An antibody aimed at this site had to cover exposed hydrophobic side chains while living alongside the acids around them. The target, a small protein from Photorhabdus luminescens subsp. laumondii TTO1, presented a helix on which leucine and valines sat among aspartates and glutamates, with lysines in the nearby loops. Covering hydrocarbon is generally favorable, but stripping water from a charge is costly unless the charge finds a partner.

The target sequence: MPTQSDIFTAIKNRILMMKDIEEEEITPESYFISLKFDSLDYVEIQVFVLETYGIMLKAELFSDHSISTLDELTNYVKSKL

The starting antibody Fv: VH: QVQLQESGPGLVKPSETLSLTCTVSGFSVSTGFYHWVRQAPGKGLEWLGVILNNLFTNYNTPFTSRLTISVDTSKNQFSLKLSSVTAADTAVYYCARIPHLDPPHWGQGTLVTVSS VL: EIVLTQSPDFQSVTPKEKVTITCRASQSVYENLHWYQQKPDQSPKLLIKHASTLQSGIPSRFSGSGSGTDFTLTINSLEAEDAATYYCQQSNLFPYTFGQGTKLEIK

Folding the sequences together gives this model.
């Protein structure tokens, strides 16, 4: 059973593989918009979460602002385990 | 060295299906985002769609009923099928790999003419 | 769908002059706007990624600026080999869209 910290760390490490940013720039409070996410970045996170945790993230969660930050995403993933 | 190469018939009859294959070397087709883009003679670039392995596809709106993009990991290829073609589908077709951090790679393009 | 409108459609330019091409988006694309160069019978070539990031191997006379809805590609001191068609492209939302293109010719 992964902890919230395990989930956050996994998502952070994936973002570091996707974006040219420093590890210190990623915090639980970070907004995806501030990390300069584009359409493909959101798709990559959706696929990563599906493959890692078996949880399908619908695109509208991001587009309707239900999930805007890393901690919101982490909490959502944890709640579905 | 990353290379993408389009292949397929250069002539397709109206109402039939246009079928193209992009062969990828230097990377696995199962990693990264792979796109199809076309350009009618003398016209601008038109994005057709994208695929991420067998997990995600997105097609430009006018093509959602006619376009299929798929991957074949055993041959390291991805493909385009466009059904019910007309003369308006005559274009140079490009395949491309666009990774997050690395430079994109484009194929050389292949002209497909739709004519009876 | 996000419409990208470039200006001008066409420009004939003397070598060594400064060229400015604009791209206006119908809604904010943040910094998810890219610039391509295409020479006749060639595939598109990425010049600028994310509004302002010059790609490796692209001459420093090329630069990009802007965010949101208004973007500019600048060529300082135009060279003869810069004769081409230039496209902006957005990746903020599906479907991806290109501007209509700006053709540069050398006088």
């Amino acid at each position: 059973m992964p902890t919230q910290s395990d989930i956050f760390t996994a998502i952070k490490n994936r973002i570091l593989m996707m974006k040219d940013i420093e590890e210190e720039e990623i915090t639980p409070e970070s907004y995806f918009i501030s990390l300069k996410f584009d359409s493909l970045d959101y798709v990559e996170i959706q696929v990563f979460v599906l493959e890692t945790y078996g949880i399908m993230l619908k695109a509208e969660l991001f587009s309707d602002h239900s999930i805007s930050t890393l901690d919101e995403l982490t909490n959502y993933v944890k709640s579905k385990l | 060295q990353v290379q993408l190469q389009e292949s397929g018939p250069g002539l397709v009859k109206p109402s039939e299906t246009l079928s193209l294959t992009c062969t990828v070397s230097g990377f696995s087709v199962s990693t990264g985002f792979y796109h199809w883009v076309r350009q009618a003679p003398g016209k601008g670039l038109e994005w057709l769609g994208v695929i991420l392995n067998n997990l995600f596809t997105n097609y430009n709106t006018p093509f959602t009923s006619r376009l299929t993009i798929s991957v074949d990991t055993s041959k390291n290829q991805f493909s385009l099928k466009l059904s019910s073609v007309t003369a308006a589908d005559t274009a140079v077709y490009y395949c491309a790999r666009i990774p997050h951090l690395d430079p994109p790679h484009w194929g050389q393009g292949t002209l497909v003419t739709v004519s009876s | 769908e996000i419409v990208l409108t470039q200006s001008p459609d066409f420009q004939s330019v003397t070598p060594k002059e400064k060229v400015t091409i604009t791209c206006r988006a119908s809604q904010s694309v943040y910094e998810n706007l890219h610039w391509y160069q295409q020479k006749p019978d060639q595939s598109p070539k990425l010049l600028i990624k994310h509004a302002s990031t010059l790609q490796s191997g692209i001459p420093s006379r090329f630069s990009g600026s802007g965010s949101g809805t208004d973007f500019t590609l600048t060529i300082n001191s135009l060279e003869a080999e810069d004769a081409a068609t230039y496209y902006c492209q957005q990746s903020n939302l599906f479907p991806y869209t290109f501007g209509q293109g700006t053709k540069l010719e050398i006088k």

All structures and binding outcomes here came from computation, and none was measured in an experiment. Antibody residues are marked heavy or light and numbered sequentially along each chain.

In the starting model, heavy F33, L52, L55 and F56 joined light F94 and Y96 over the target's hydrophobic strip of L40, V43 and V47. Heavy H100 hydrogen-bonded to target D41 and E44, light S91 did so to target D38 and S39, and light E31 paired with target K36. Each candidate carried one substitution and was compared with the template, meaning the best design up to that point.

Heavy H35R, in CDR-H1, left predicted affinity about where it was. The histidine had only grazed target L40, and the longer arginine did the same, finding no acidic partner. Heavy H100 lost its packing against that leucine, apparently at little net cost. The starting design remained the template.

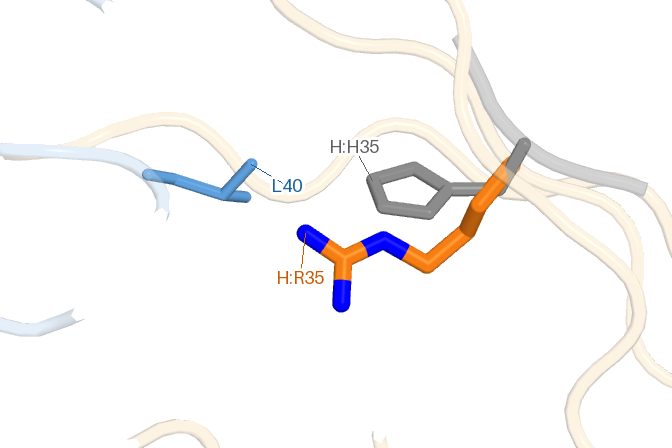
Heavy H35R is shown near target L40, with the old side chain in gray, the new one in orange and the target in blue. Throughout, dashed lines are the polar contacts of just the one model drawn; the text goes by what most predictions agree on, which may be fewer bonds.

With heavy L55E, in CDR-H2, the modelled interaction was essentially unchanged. The leucine had rested against target V47, whereas the glutamate gave up that contact and sat near the like charge of target E51. Heavy L52 also came off the valine. These changes looked unfavorable, so the contacts did not explain the neutral result. The substitution was not kept.

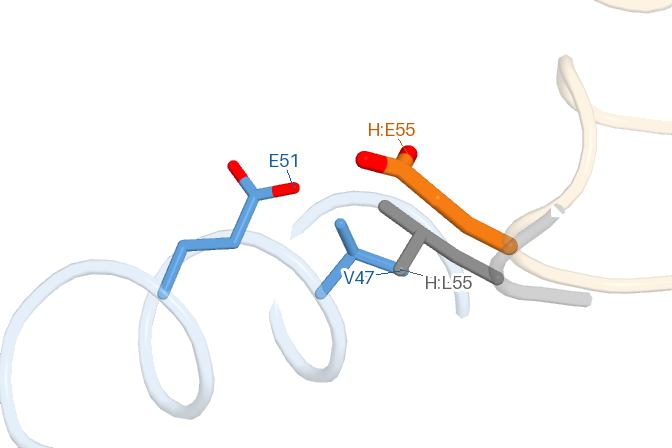
Heavy L55E is shown with target V47 and E51.

The candidate carrying heavy F56Y was predicted to bind about as well as the template. Both phenylalanine and tyrosine lay against target V43 from this CDR-H2 position. The shared ring probably did the work, since the added hydroxyl gained no hydrogen bond to the target, and phenylalanine stayed.

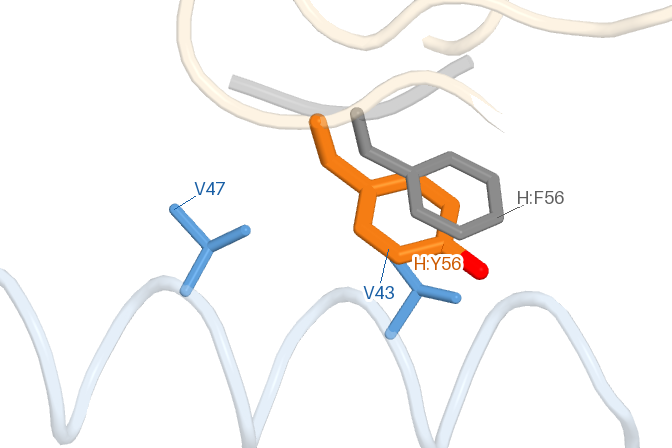
Heavy F56Y appears beside target V43 and V47.

Heavy L55K was predicted to bind more tightly. Like leucine, lysine leaned on target V47, but it also reached target E51 and formed a salt bridge. Elsewhere, heavy F33 gained contact with target E44, and heavy L52 left target V47. Lysine's hydrocarbon stem and charged tip plausibly suited this border between hydrophobic and acidic surface, where glutamate had brought no gain. This candidate became the template.

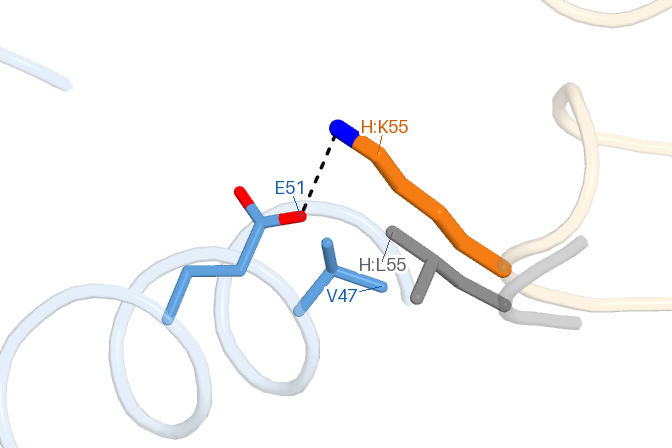
Heavy L55K is drawn with target V47 and E51.

Light S91E, in CDR-L3, made predicted affinity fall steeply. The serine had hydrogen-bonded to target D38 while its backbone bonded to target S39. With glutamate, the complex could not be modelled reliably, leaving no new contacts to interpret. Repulsion from the target's aspartate was a reasonable suspect, though only an inference, and the substitution was dropped.

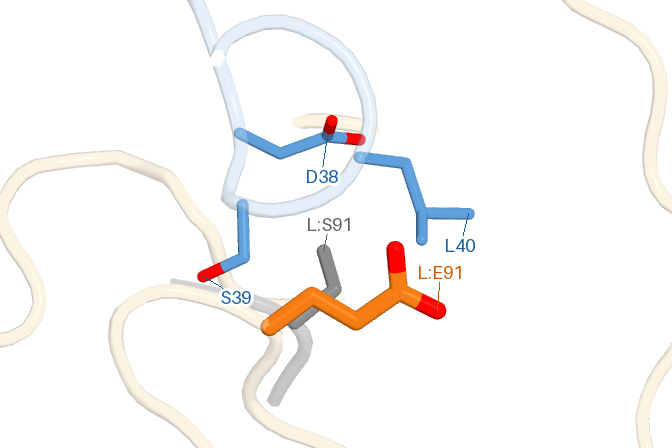
Light S91E is shown alongside target D38, S39 and L40.

Light E31R, a charge reversal in CDR-L1, was expected to hurt binding. The glutamate had made a salt bridge with target K36, while arginine found no lasting contact with the target. Although the site was acidic overall, this position faced a positive charge, and losing that pairing probably accounted for the decline. The template kept its glutamate.

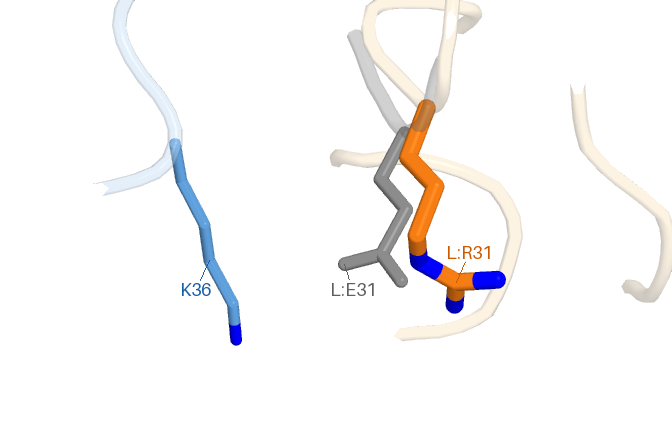
Light E31R appears with target K36.

Heavy F56L was predicted to bind far more weakly and was set aside. The phenylalanine had covered target V43, but the leucine version gave no trustworthy arrangement of the complex. Since tyrosine had been tolerated, the position seemed to need the breadth or flatness of an aromatic ring, which a branched hydrophobic side chain could not supply.

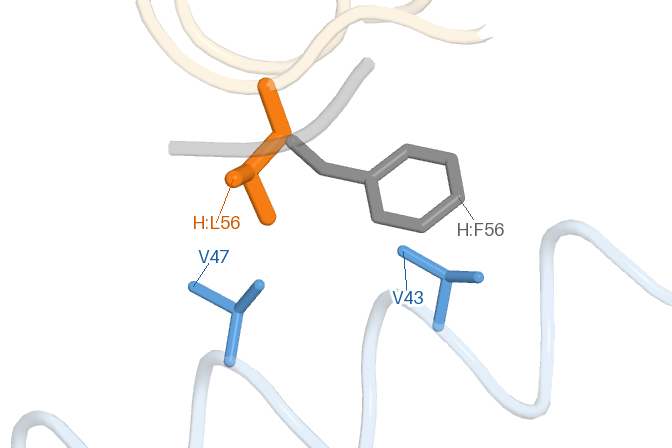
Heavy L56 and the F56 it replaced are drawn near target V43 and V47.

With light Y96W, in CDR-L3, the modelled interaction got much stronger. Tyrosine had hydrogen-bonded to target S39 and pressed against target L40, and tryptophan did both as well, so the partners alone did not explain the gain. The larger indole may have fitted the leucine more closely while still offering a hydrogen-bond donor. The substitution joined heavy K55 in the template.

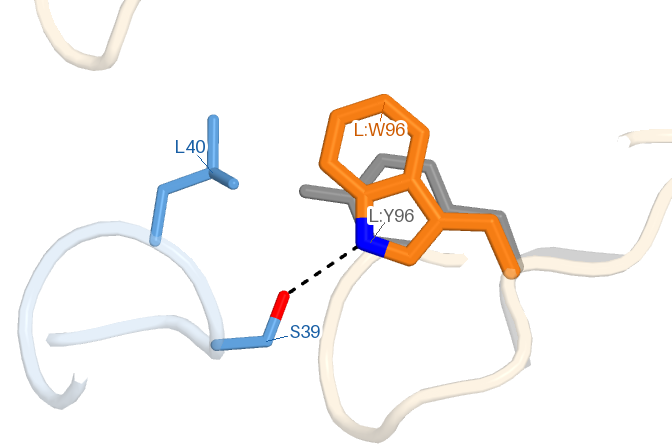
Light Y96W is shown next to target S39 and L40.

Light F94Q, in the same loop, was predicted to bind much worse. The phenylalanine had spread across target S39, L40 and V43, all of which glutamine merely brushed. Heavy L52 regained contact with target V47, but that did not compensate. A flexible amide was probably a poor cover for the hydrophobic center of the site, and phenylalanine was retained.

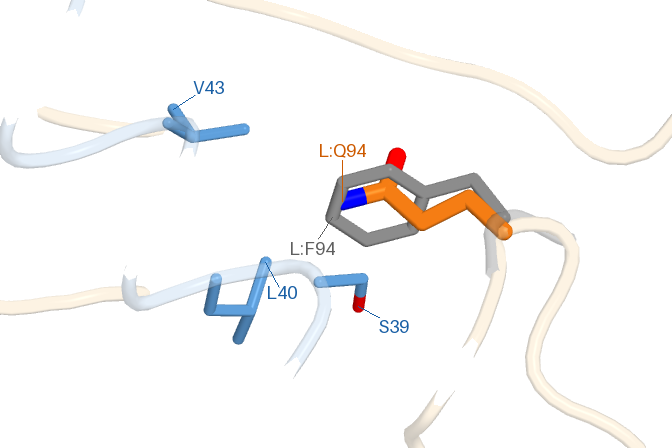
Light F94Q is drawn with target S39, L40 and V43.

Heavy L101K, in CDR-H3, made little difference to predicted binding. Leucine and lysine each lay along target M18, K19 and D20. The lysine's stem apparently stood in for leucine, but its charge formed no salt bridge, even with an aspartate close by. The template was left as it was.

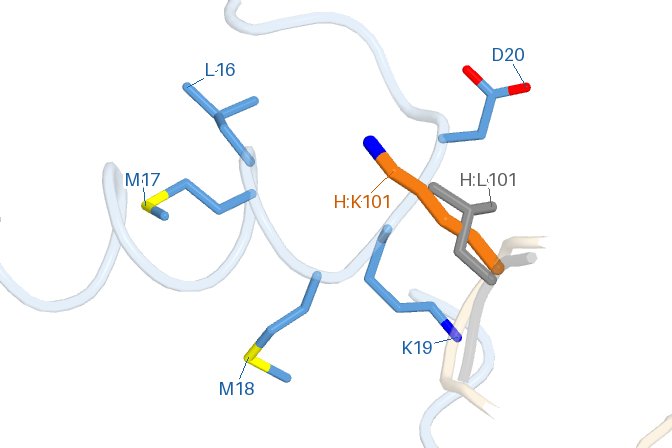
Heavy L101K appears beside the target stretch from L16 to D20.

Predicted affinity held roughly steady with light N92T. The asparagine, in CDR-L3, had only skimmed target D38 and S39. With threonine, the main chain hydrogen-bonded to the backbone of target S39, and light E31 added packing against target K36. A backbone bond needs no particular side chain, which may be why threonine offered no clear advantage. It was not carried forward.

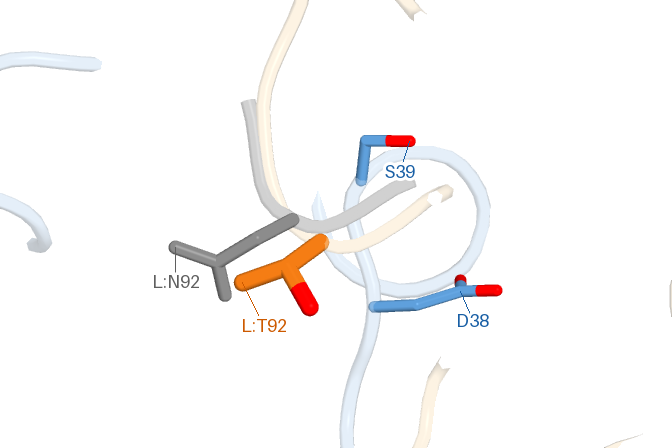
Light N92T is shown with target D38 and S39.

Heavy F33Q, in CDR-H1, was expected to hurt binding badly. The ring had spanned target L40 and V43, while glutamine reached only the leucine. Other residues picked up contacts: heavy V50 with target L40, heavy L52 with target V43, and heavy N53 through a hydrogen bond to target E44. These scattered gains apparently could not replace one well-placed ring, so the phenylalanine stayed.

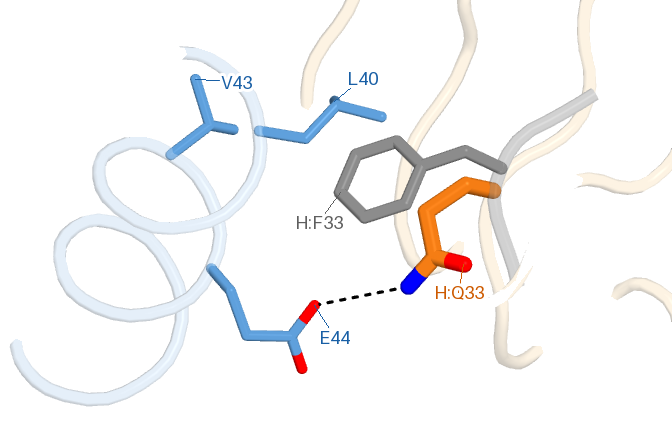
Heavy F33Q is drawn near target L40, V43 and E44.

Heavy F56W left the modelled interaction about as strong as before. Tryptophan sat on target V43 as phenylalanine had, and heavy L52 returned to target V47. All three aromatic residues had thus performed similarly, unlike leucine, suggesting that having a ring mattered more than its exact size. The template did not change.

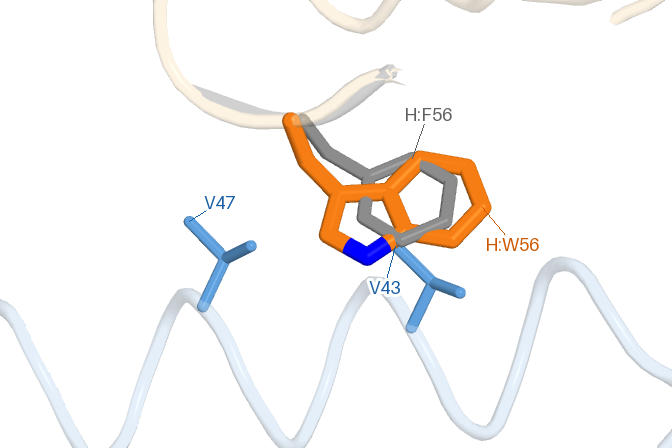
Heavy F56W appears alongside target V43 and V47.

Light S91K was predicted to bind neither appreciably better nor worse. Lysine preserved the backbone hydrogen bonds to target S39 but lost serine's hydrogen bond and packing with target D38, and heavy H100 stopped packing against target D41. The serine hydroxyl therefore seemed dispensable. A positive charge in acidic surroundings may have offset those losses, which would also fit the steep predicted decline with glutamate. Serine remained in the template.

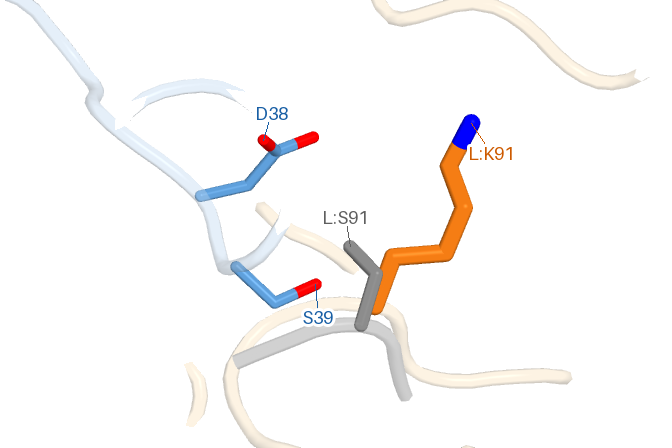
Light S91K is shown beside target D38 and S39.

Predicted affinity rose with heavy P99D, in CDR-H3. Proline and aspartate both made only glancing contact with target L40, and neighboring heavy H100 lost its hydrogen bond to target E44, so the contacts did not account for the improvement. Removing proline's backbone constraint may have let the loop settle differently, but that was conjecture. This candidate became the template.

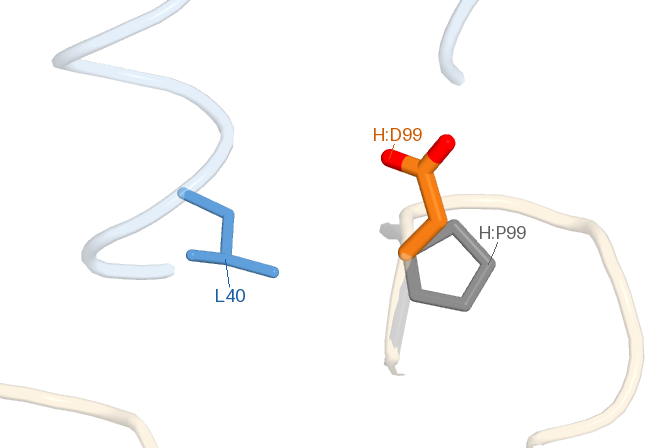
Heavy P99D is drawn with target L40.

With heavy F33V, the modelled interaction got far weaker. Valine held on to target L40 but lost target V43, just as glutamine had. Heavy K55 came off target V47, and heavy H100 left target M18 and traded its hydrogen bond with target D41 for one with D38. Heavy L52 and N53 gained contacts with target E44, without making up the difference. Since a polar and a hydrophobic replacement both fared poorly, the ring's reach was the likely requirement. The substitution was rejected.

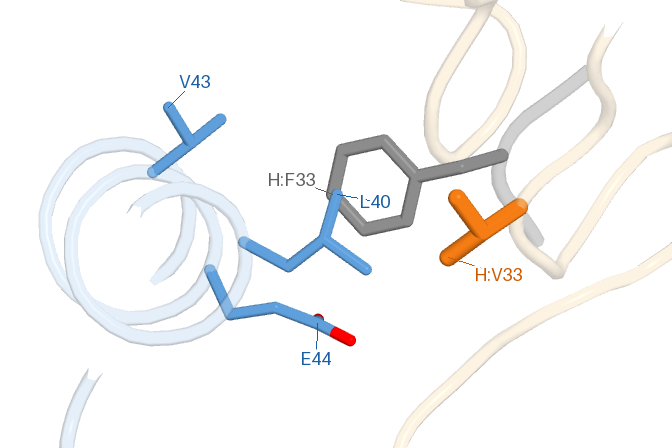
Heavy F33V appears with target L40, V43 and E44.

The best design overall combined heavy L55K, heavy P99D and light Y96W. It was predicted to bind far more tightly than the start, and its interface was modelled with confidence.

Its sequence: VH: QVQLQESGPGLVKPSETLSLTCTVSGFSVSTGFYHWVRQAPGKGLEWLGVILNNKFTNYNTPFTSRLTISVDTSKNQFSLKLSSVTAADTAVYYCARIDHLDPPHWGQGTLVTVSS VL: EIVLTQSPDFQSVTPKEKVTITCRASQSVYENLHWYQQKPDQSPKLLIKHASTLQSGIPSRFSGSGSGTDFTLTINSLEAEDAATYYCQQSNLFPWTFGQGTKLEIK

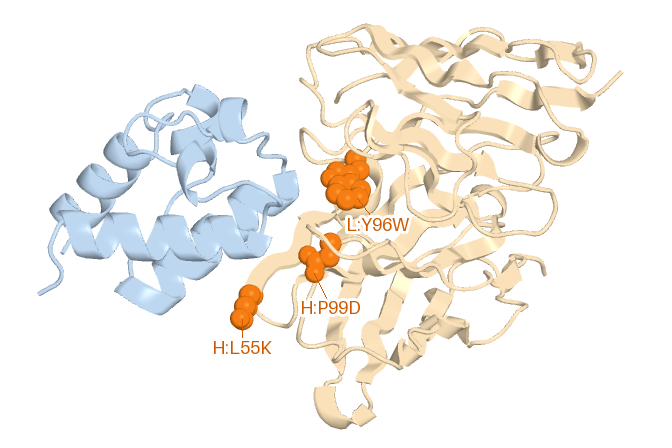
The whole final complex is shown with the target in pale blue, the antibody in pale orange and the side chains that differ from the start as orange spheres.

Above all, the predictions favored aromatic cover for target L40 and V43, supplied by heavy F33, heavy F56, light F94 and light W96. Phenylalanine was the best residue tried at heavy 33 and light 94, where it spanned both target side chains. Heavy 56 accepted phenylalanine, tyrosine or tryptophan, while light 96 strongly preferred tryptophan to tyrosine.

Around that center, the models favored charges matched to their immediate neighbors: lysine at heavy 55 for target E51, and glutamate at light 31 for target K36. Light 91 bonded to target S39 through its backbone with either serine or lysine, and heavy 101 took leucine or lysine. Aspartate was preferred to proline at heavy 99 for unclear reasons. Heavy H100, light Y30 and light N32 also contacted the target, but were never varied. The changes to avoid, by these predictions, were smaller or nonaromatic replacements for the central rings, an acid beside target D38, and a positive charge facing target K36.